# Editing a minibinder against a Kerstersia YceI-like protein

The surface covered by this binder combined strands, loops and two helical segments of a lipid/polyisoprenoid-binding YceI-like domain-containing protein from Kerstersia. The 89-residue minibinder lay against it mainly through its first helix, with some support from its second.

Target sequence: MKTLIAAAVAALLPWHAMAASYQDVDTGKSQIRFHYSQMGVAMDGDFPRFAGKIDFDPAKPEQGSASVEVFLDSVDTGTDEGNDEVRTESWLDVSGHPIASFATTAIKAVGDGAYEASGTLTIKGKSQPVTIPARFTEKDGLGIFEGRFDITRGDYAIGEGPWAATDIVAAQVGISFSLATRPAP

Starting binder: PNYKKMTRKELKDAAQIYKYAIVRVKYKVRKIKASGDKSSAAKALINKLVGLLEYLKEQLIEVYELLGIDVYNDFILKLAKFIKENKGQ

The predicted pose of the binder on its target:
Amino acid sequence: MKTLIAAAVAALLPWHAMAASYQDVDTGKSQIRFHYSQMGVAMDGDFPRFAGKIDFDPAKPEQGSASVEVFLDSVDTGTDEGNDEVRTESWLDVSGHPIASFATTAIKAVGDGAYEASGTLTIKGKSQPVTIPARFTEKDGLGIFEGRFDITRGDYAIGEGPWAATDIVAAQVGISFSLATRPAP
Amino acid sequence: PNYKKMTRKELKDAAQIYKYAIVRVKYKVRKIKASGDKSSAAKALINKLVGLLEYLKEQLIEVYELLGIDVYNDFILKLAKFIKENKGQ
């Protein structure tokens, strides 16, 4: 009596999408970056350390959810000097507010692999509603979320001074992301 | 900006903004130089960035004087050296 009879049963196995929901964020294949202008000069940096909890099935996008926590002490401006300055109380205030977070309240399909994730972005203990556009693609067993959105740094007290130093460091900060996710086991 | 009308907290905030801006411009200059790009466009950009550093240094010195901070501190001295080394590149 052999389990080899299972070969005929394999043709009858349900072939439904076993990767119906993307959940596990692969931070090694993911990126979160920031971009801004300083007196007309383009500047950028990274946040290499973050964690995500995602539940997204492209067949049922409105049932999905996402949350991301960014560990702000991981900030990489390309220099130790820049990293130290941006961590200070006037900027990110990493010692007082070590985590920036985003959590969805709704996900909406807008067509052609494009989605809008509405939710709350919290930085330095200040929360703002945002709608984040994302493109989702499936590649090599991964679900890839890519997008860009802008924030006004003053809404989060980032570098906000009474003389409104936005003529030195621009008020608008761009956030770009590429989040690689694995299907649920 | 009229620094003499600012509170001590406002002056500290201004100093932090100028220091951050200086550090980011220095990084941009170093990145261009490390690329090995010797084009006239790269040289013009470095000259613009050095001009911005000169302006930011002047602003930071004014703020430091009002805060009672010694303007011959390590940050300012290193910045002055950096400007001199990169001027006219």

Every structure and binding effect described here was predicted by computer rather than measured. Each trial made one edit to the template, meaning the best binder up to that point.

## 1. Alanine 21 to leucine

For alanine 21 to leucine, the model predicted impaired binding. In the first helix, Ala21 had rested against the target's Gln38 and hydrogen-bonded to it through the backbone. The variant could not be placed reliably, so crowding by the larger side chain was only a plausible explanation. Alanine stayed.

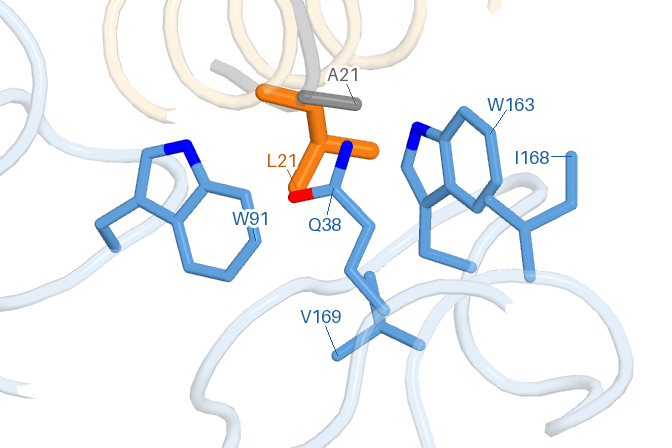
Alanine 21 to leucine, with the old side chain in gray, the new one in orange, and target residues including Gln38 and Trp163 in blue. In every panel, a dashed line is a polar contact in that particular model; the text goes by what most predictions agree on, which may be fewer bonds.

## 2. Lysine 19 to tyrosine

Changing lysine 19 to tyrosine was predicted to be very harmful to binding. The first-helix lysine had formed a salt bridge with the target's Glu85, which a neutral ring cannot reproduce. With no dependable pose for the variant, however, the drop could not be pinned on that bridge. The template was unchanged.

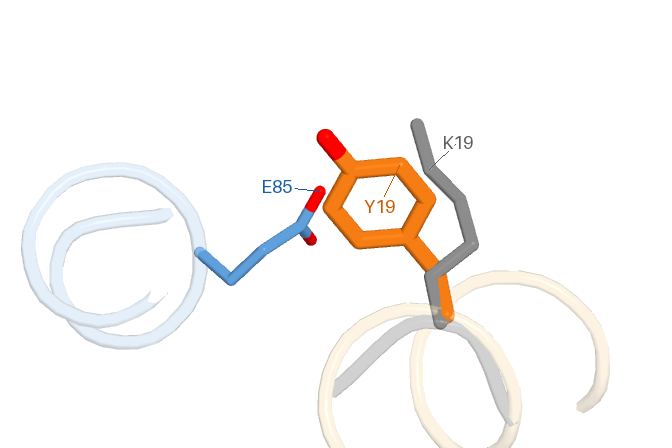
Lysine 19 to tyrosine near target Glu85, with the variant laid onto the earlier pose.

## 3. Tyrosine 20 to phenylalanine

The computed affinity of the tyrosine 20 to phenylalanine variant came out behind the template's. Tyr20, in the first helix, had touched the target's Tyr36, Glu85, Val86 and Trp91 and hydrogen-bonded to Tyr36. Its hydroxyl may have helped in this starting arrangement, though the variant's placement was too uncertain to tell. Tyrosine was retained.

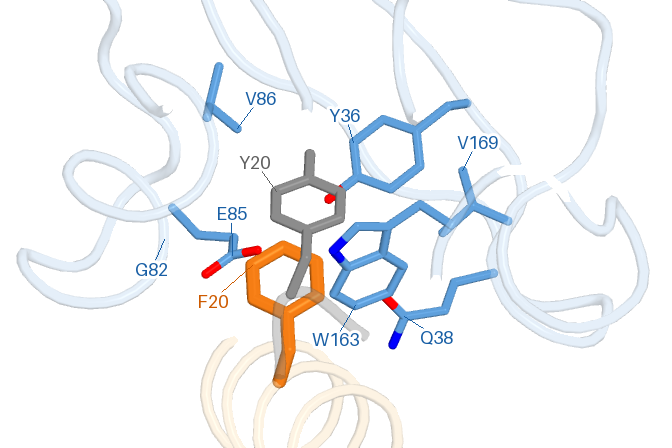
Tyrosine 20 to phenylalanine, with target residues including Tyr36, Glu85 and Val86.

## 4. Glutamine 16 to histidine

If tested, glutamine 16 to histidine would be expected to finish far ahead of the template. Gln16, in the first helix, had leaned on the target's Ser90. Histidine instead lay against target Glu85 and hydrogen-bonded to it, a pairing that suits an imidazole and a carboxylate. Meanwhile, the binder's Lys19 and Arg30 lost their salt bridges to target Glu85 and Glu81, respectively. This variant became the template.

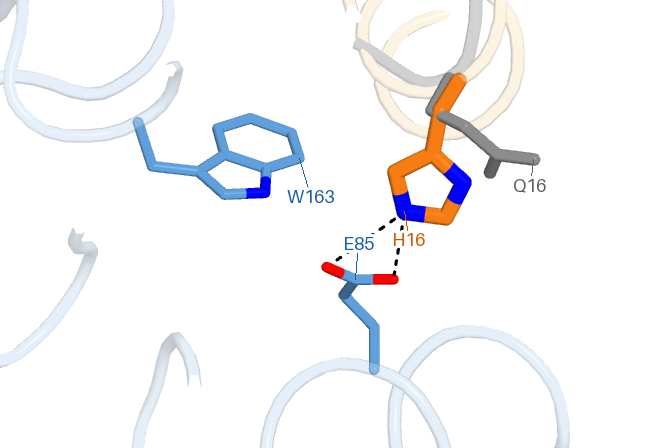
Glutamine 16 to histidine near target Glu85 and Trp163, with the old binder laid onto the new pose.

## 5. Aspartate 13 to methionine

Modelling aspartate 13 to methionine gave severely impaired binding. In the new template, Asp13 of the first helix sat against the target's Pro162. The methionine variant had no trustworthy pose, leaving it unclear whether length or loss of charge was responsible. The edit was dropped.

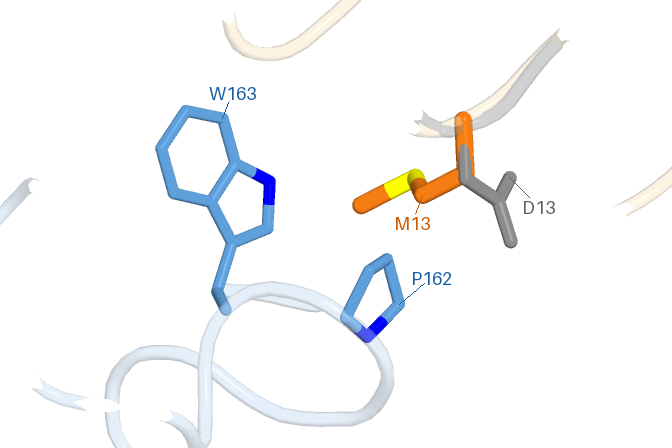
Aspartate 13 to methionine near target Pro162 and Trp163, with the variant laid onto the earlier pose.

## 6. Arginine 24 to glutamine

For predicted binding, arginine 24 to glutamine was beneficial. From the first helix, Arg24 had hydrogen-bonded to the target's Tyr36, Thr79 and Thr77 backbone, while touching Met43 and Thr77. Glutamine kept just the bonds to Thr79 and the Thr77 backbone, and the binder's Val23 gained contact with Thr79. A shorter, neutral side chain perhaps fitted this target loop more comfortably. The edit joined His16 in the template.

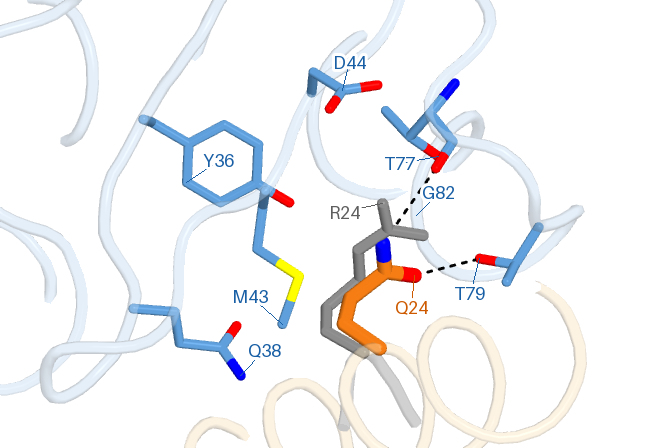
Arginine 24 to glutamine, with target residues including Tyr36, Met43, Thr77 and Thr79.

## 7. Lysine 28 to leucine

The lysine 28 to leucine variant fell behind the template in modelled affinity. Lys28, in the first helix, had lain across the target's Val41 and Met43 and hydrogen-bonded to the Ala42 backbone. Leucine only grazed these strand residues, probably because it lacks lysine's reach and its hydrogen-bonding tip. Lysine stayed.

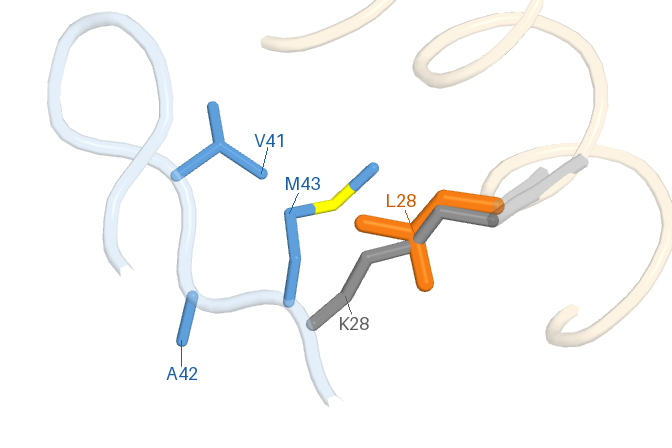
Lysine 28 to leucine beside target Val41, Ala42 and Met43.

## 8. Histidine 16 to asparagine

Histidine 16 to asparagine was forecast to land far behind the template. Asparagine hydrogen-bonded to the target's Ser90, giving up both the bond and the packing that histidine had with Glu85. Since glutamine had also gone to Ser90, the ring's engagement of Glu85 looked like the important difference. His16 was kept.

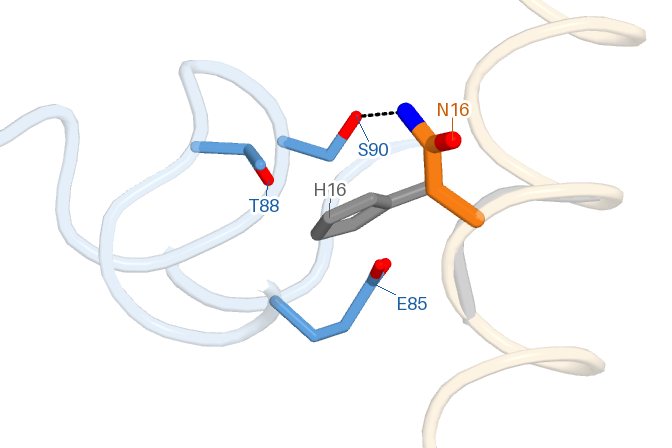
Histidine 16 to asparagine near target Glu85, Thr88 and Ser90, with the old binder laid onto the new pose.

## 9. Alanine 41 to serine

The model reported essentially unaltered binding for alanine 41 to serine. This position in the binder's second helix made no lasting target contact with either side chain, so the added hydroxyl had no evident partner there. The template kept alanine.

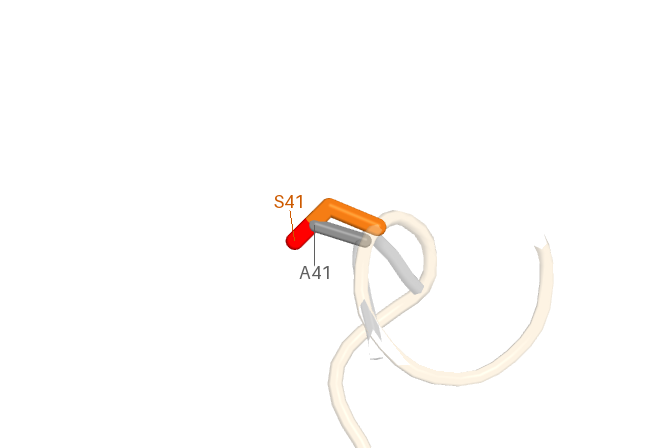
Alanine 41 to serine, with no target residue close enough to be drawn.

## 10. Isoleucine 17 to phenylalanine

Isoleucine 17 to phenylalanine was very damaging to predicted binding. Ile17, in the first helix, had nestled against the target's Pro162, Trp163 and Ile168. The ring left Pro162 and added target Glu85, Trp91 and Val169.

Elsewhere, the binder's Ala14 and Tyr18 gained contact with target Trp163, while its Tyr20 traded Trp163 for Glu81. Binder Asp13 lost target Pro162, and binder Ala21 lost its bond to Gln38. The extra bulk seemed to have shifted the helix, and the edit was discarded.

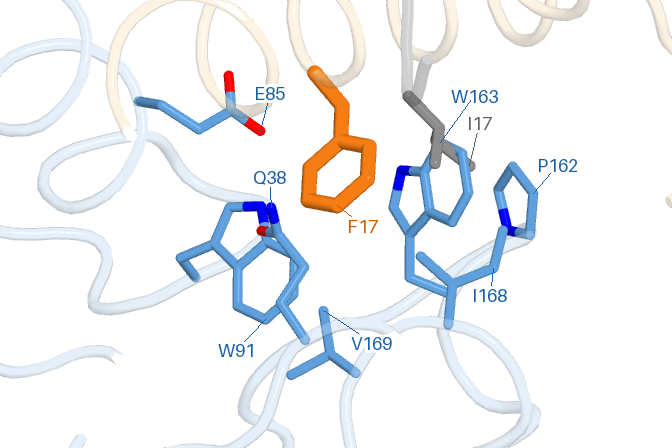
Isoleucine 17 to phenylalanine, with target residues including Trp91, Pro162, Trp163 and Ile168.

## 11. Tyrosine 20 to tryptophan

In computed affinity, tyrosine 20 to tryptophan came out about even with the template. By now Tyr20 rested on the target's Gly82, Glu85 and Trp163, without its original hydrogen bond. Tryptophan preserved those contacts and also reached target Tyr36 and Val169, suggesting room for a larger ring but little reward. Tyrosine remained.

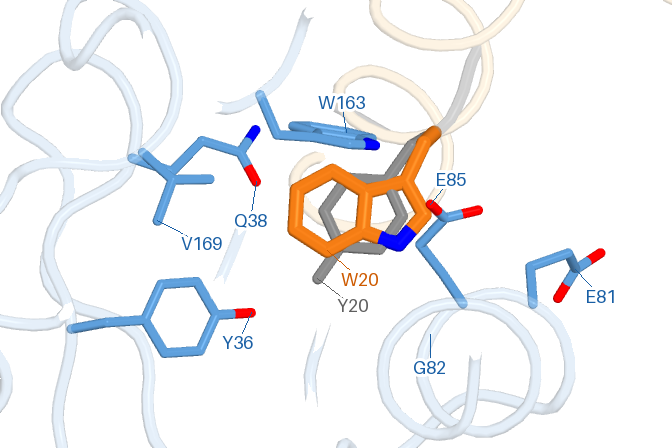
Tyrosine 20 to tryptophan, with target residues including Tyr36, Gly82, Glu85, Trp163 and Val169.

## 12. Aspartate 13 to lysine

In a test, aspartate 13 to lysine would be expected to trail the template badly. Both side chains touched the target's Pro162, so the contacts did not explain the loss. Together with methionine, lysine hinted that this position preferred something short or acidic. Aspartate stayed.

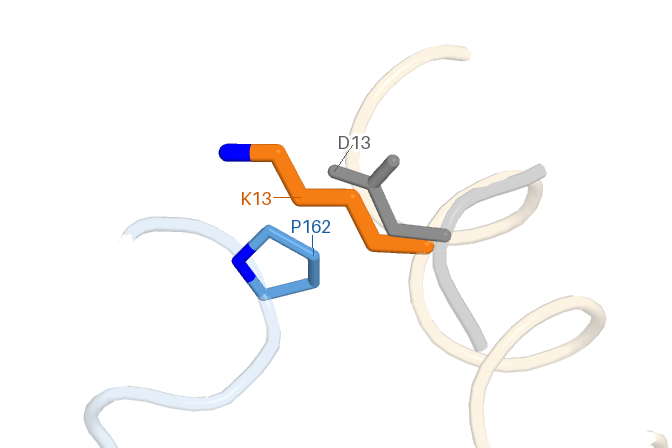
Aspartate 13 to lysine beside target Pro162.

## 13. Leucine 56 to isoleucine

Modelled binding was about the same after changing leucine 56 to isoleucine. From the second helix, either residue made contact with Met39 in a target loop. That hydrophobic contact apparently tolerated a change in branching. Leucine was retained.

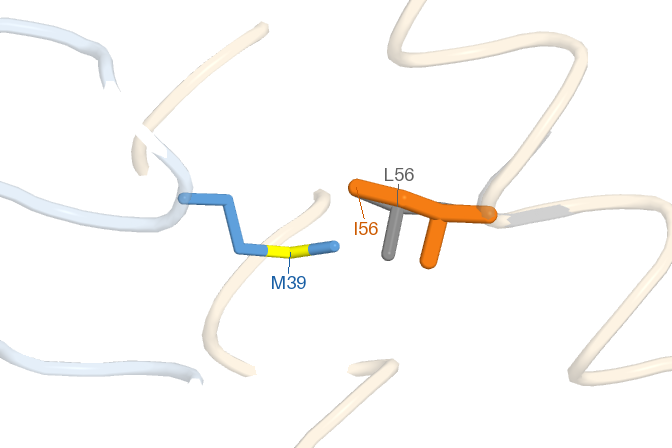
Leucine 56 to isoleucine beside target Met39.

## 14. Isoleucine 17 to tyrosine

Isoleucine 17 to tyrosine was computed to do great harm to binding. Like phenylalanine, tyrosine left the target's Pro162 and reached Trp91 and Val169, and it also hydrogen-bonded to Gln38. The binder's Pro1 and Tyr18 picked up target Ile168, and its Ala14 picked up Trp163. However, binder His16 lost its hold on Glu85, as did Asp13 on Pro162. Again, a ring here appeared to displace useful neighbors, and isoleucine stayed.

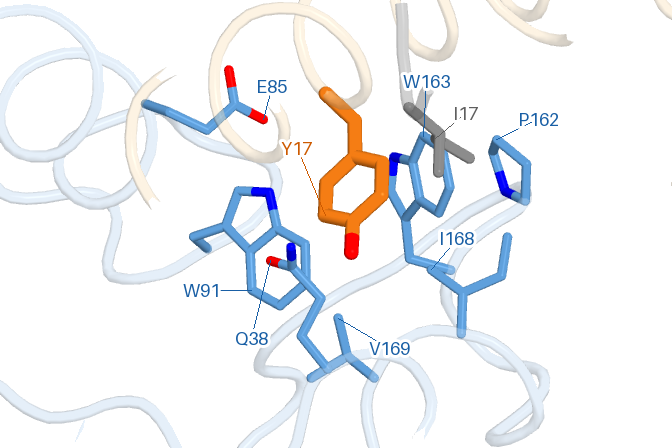
Isoleucine 17 to tyrosine, with target residues including Gln38, Glu85, Pro162 and Trp163.

## 15. Alanine 21 to histidine

The predicted affinity of the alanine 21 to histidine variant came out far behind the template's. Histidine kept the backbone bond to the target's Gln38, added a side-chain bond to it, and pressed against Gln38, Trp163 and Ile168. The binder's Gln24, though, lost its bond to the target's Thr77 backbone. As with leucine, size was the likely problem. The edit was not kept.

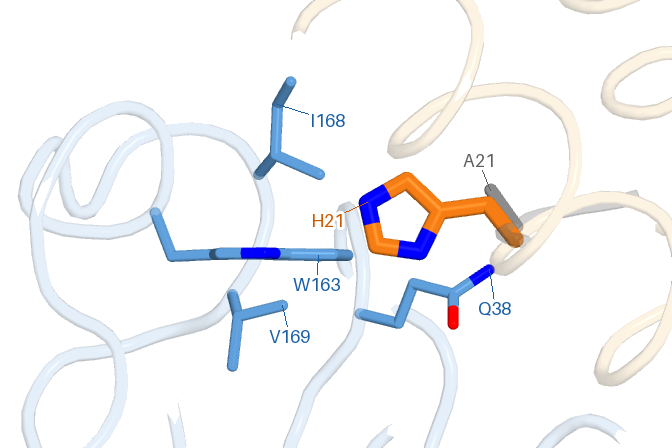
Alanine 21 to histidine among target Gln38, Trp163, Ile168 and Val169.

## 16. Valine 25 to phenylalanine

Valine 25 to phenylalanine was projected to come out ahead of the template. Val25, in the first helix, had scarcely reached the target's Gln38 and Met43. Phenylalanine settled against both, as well as Met39 and Val41, plausibly covering a largely hydrophobic patch for which valine was too short. The edit was carried forward.

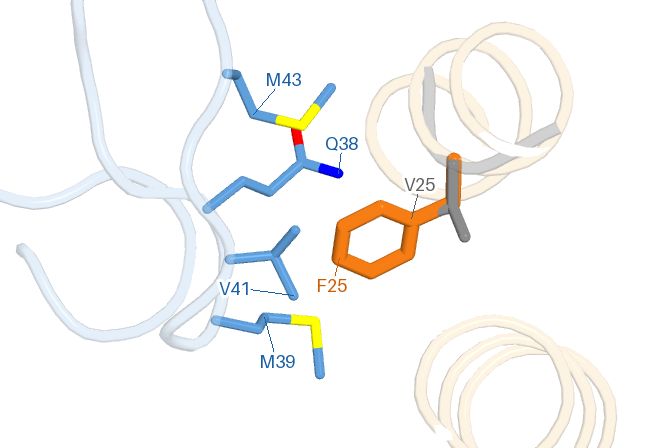
Valine 25 to phenylalanine among target Gln38, Met39, Val41 and Met43.

## What this target wants from a binder

The best design combined glutamine 16 to histidine, arginine 24 to glutamine and valine 25 to phenylalanine. It was predicted to bind far better than the start, and its interface was modelled with confidence.

Final binder: PNYKKMTRKELKDAAHIYKYAIVQFKYKVRKIKASGDKSSAAKALINKLVGLLEYLKEQLIEVYELLGIDVYNDFILKLAKFIKENKGQ

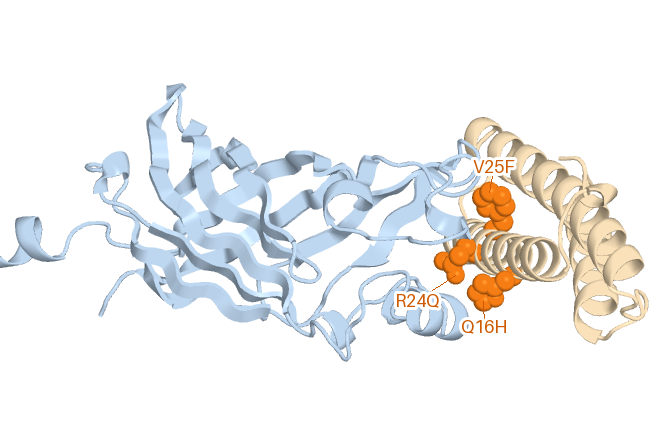
The final complex, with the target in pale blue, the binder in pale orange, and side chains that differ from the start as orange spheres.

The predictions favored an interface carried by the binder's first helix. Its preferred polar residues were histidine at 16 for target Glu85, glutamine at 24 for target Thr77 and Thr79, and lysine at 28 for the target's Ala42 backbone. Aromatic rings suited position 25, over the patch around target Met39, Val41 and Met43, and position 20, where tyrosine and tryptophan did similarly well. On the second helix, either leucine or isoleucine at 56 served against target Met39.

The predictions also favored keeping aspartate at binder position 13, isoleucine at 17 and alanine at 21. They argued against long side chains at 13, amides at 16, rings at 17, bulk at 21 and leucine at 28, as well as tyrosine at 19 and phenylalanine at 20 in the starting design. Extra contacts alone were a poor guide: added bulk improved modelled binding where it reached an underused patch, and hurt where neighboring residues lost their hydrogen bonds.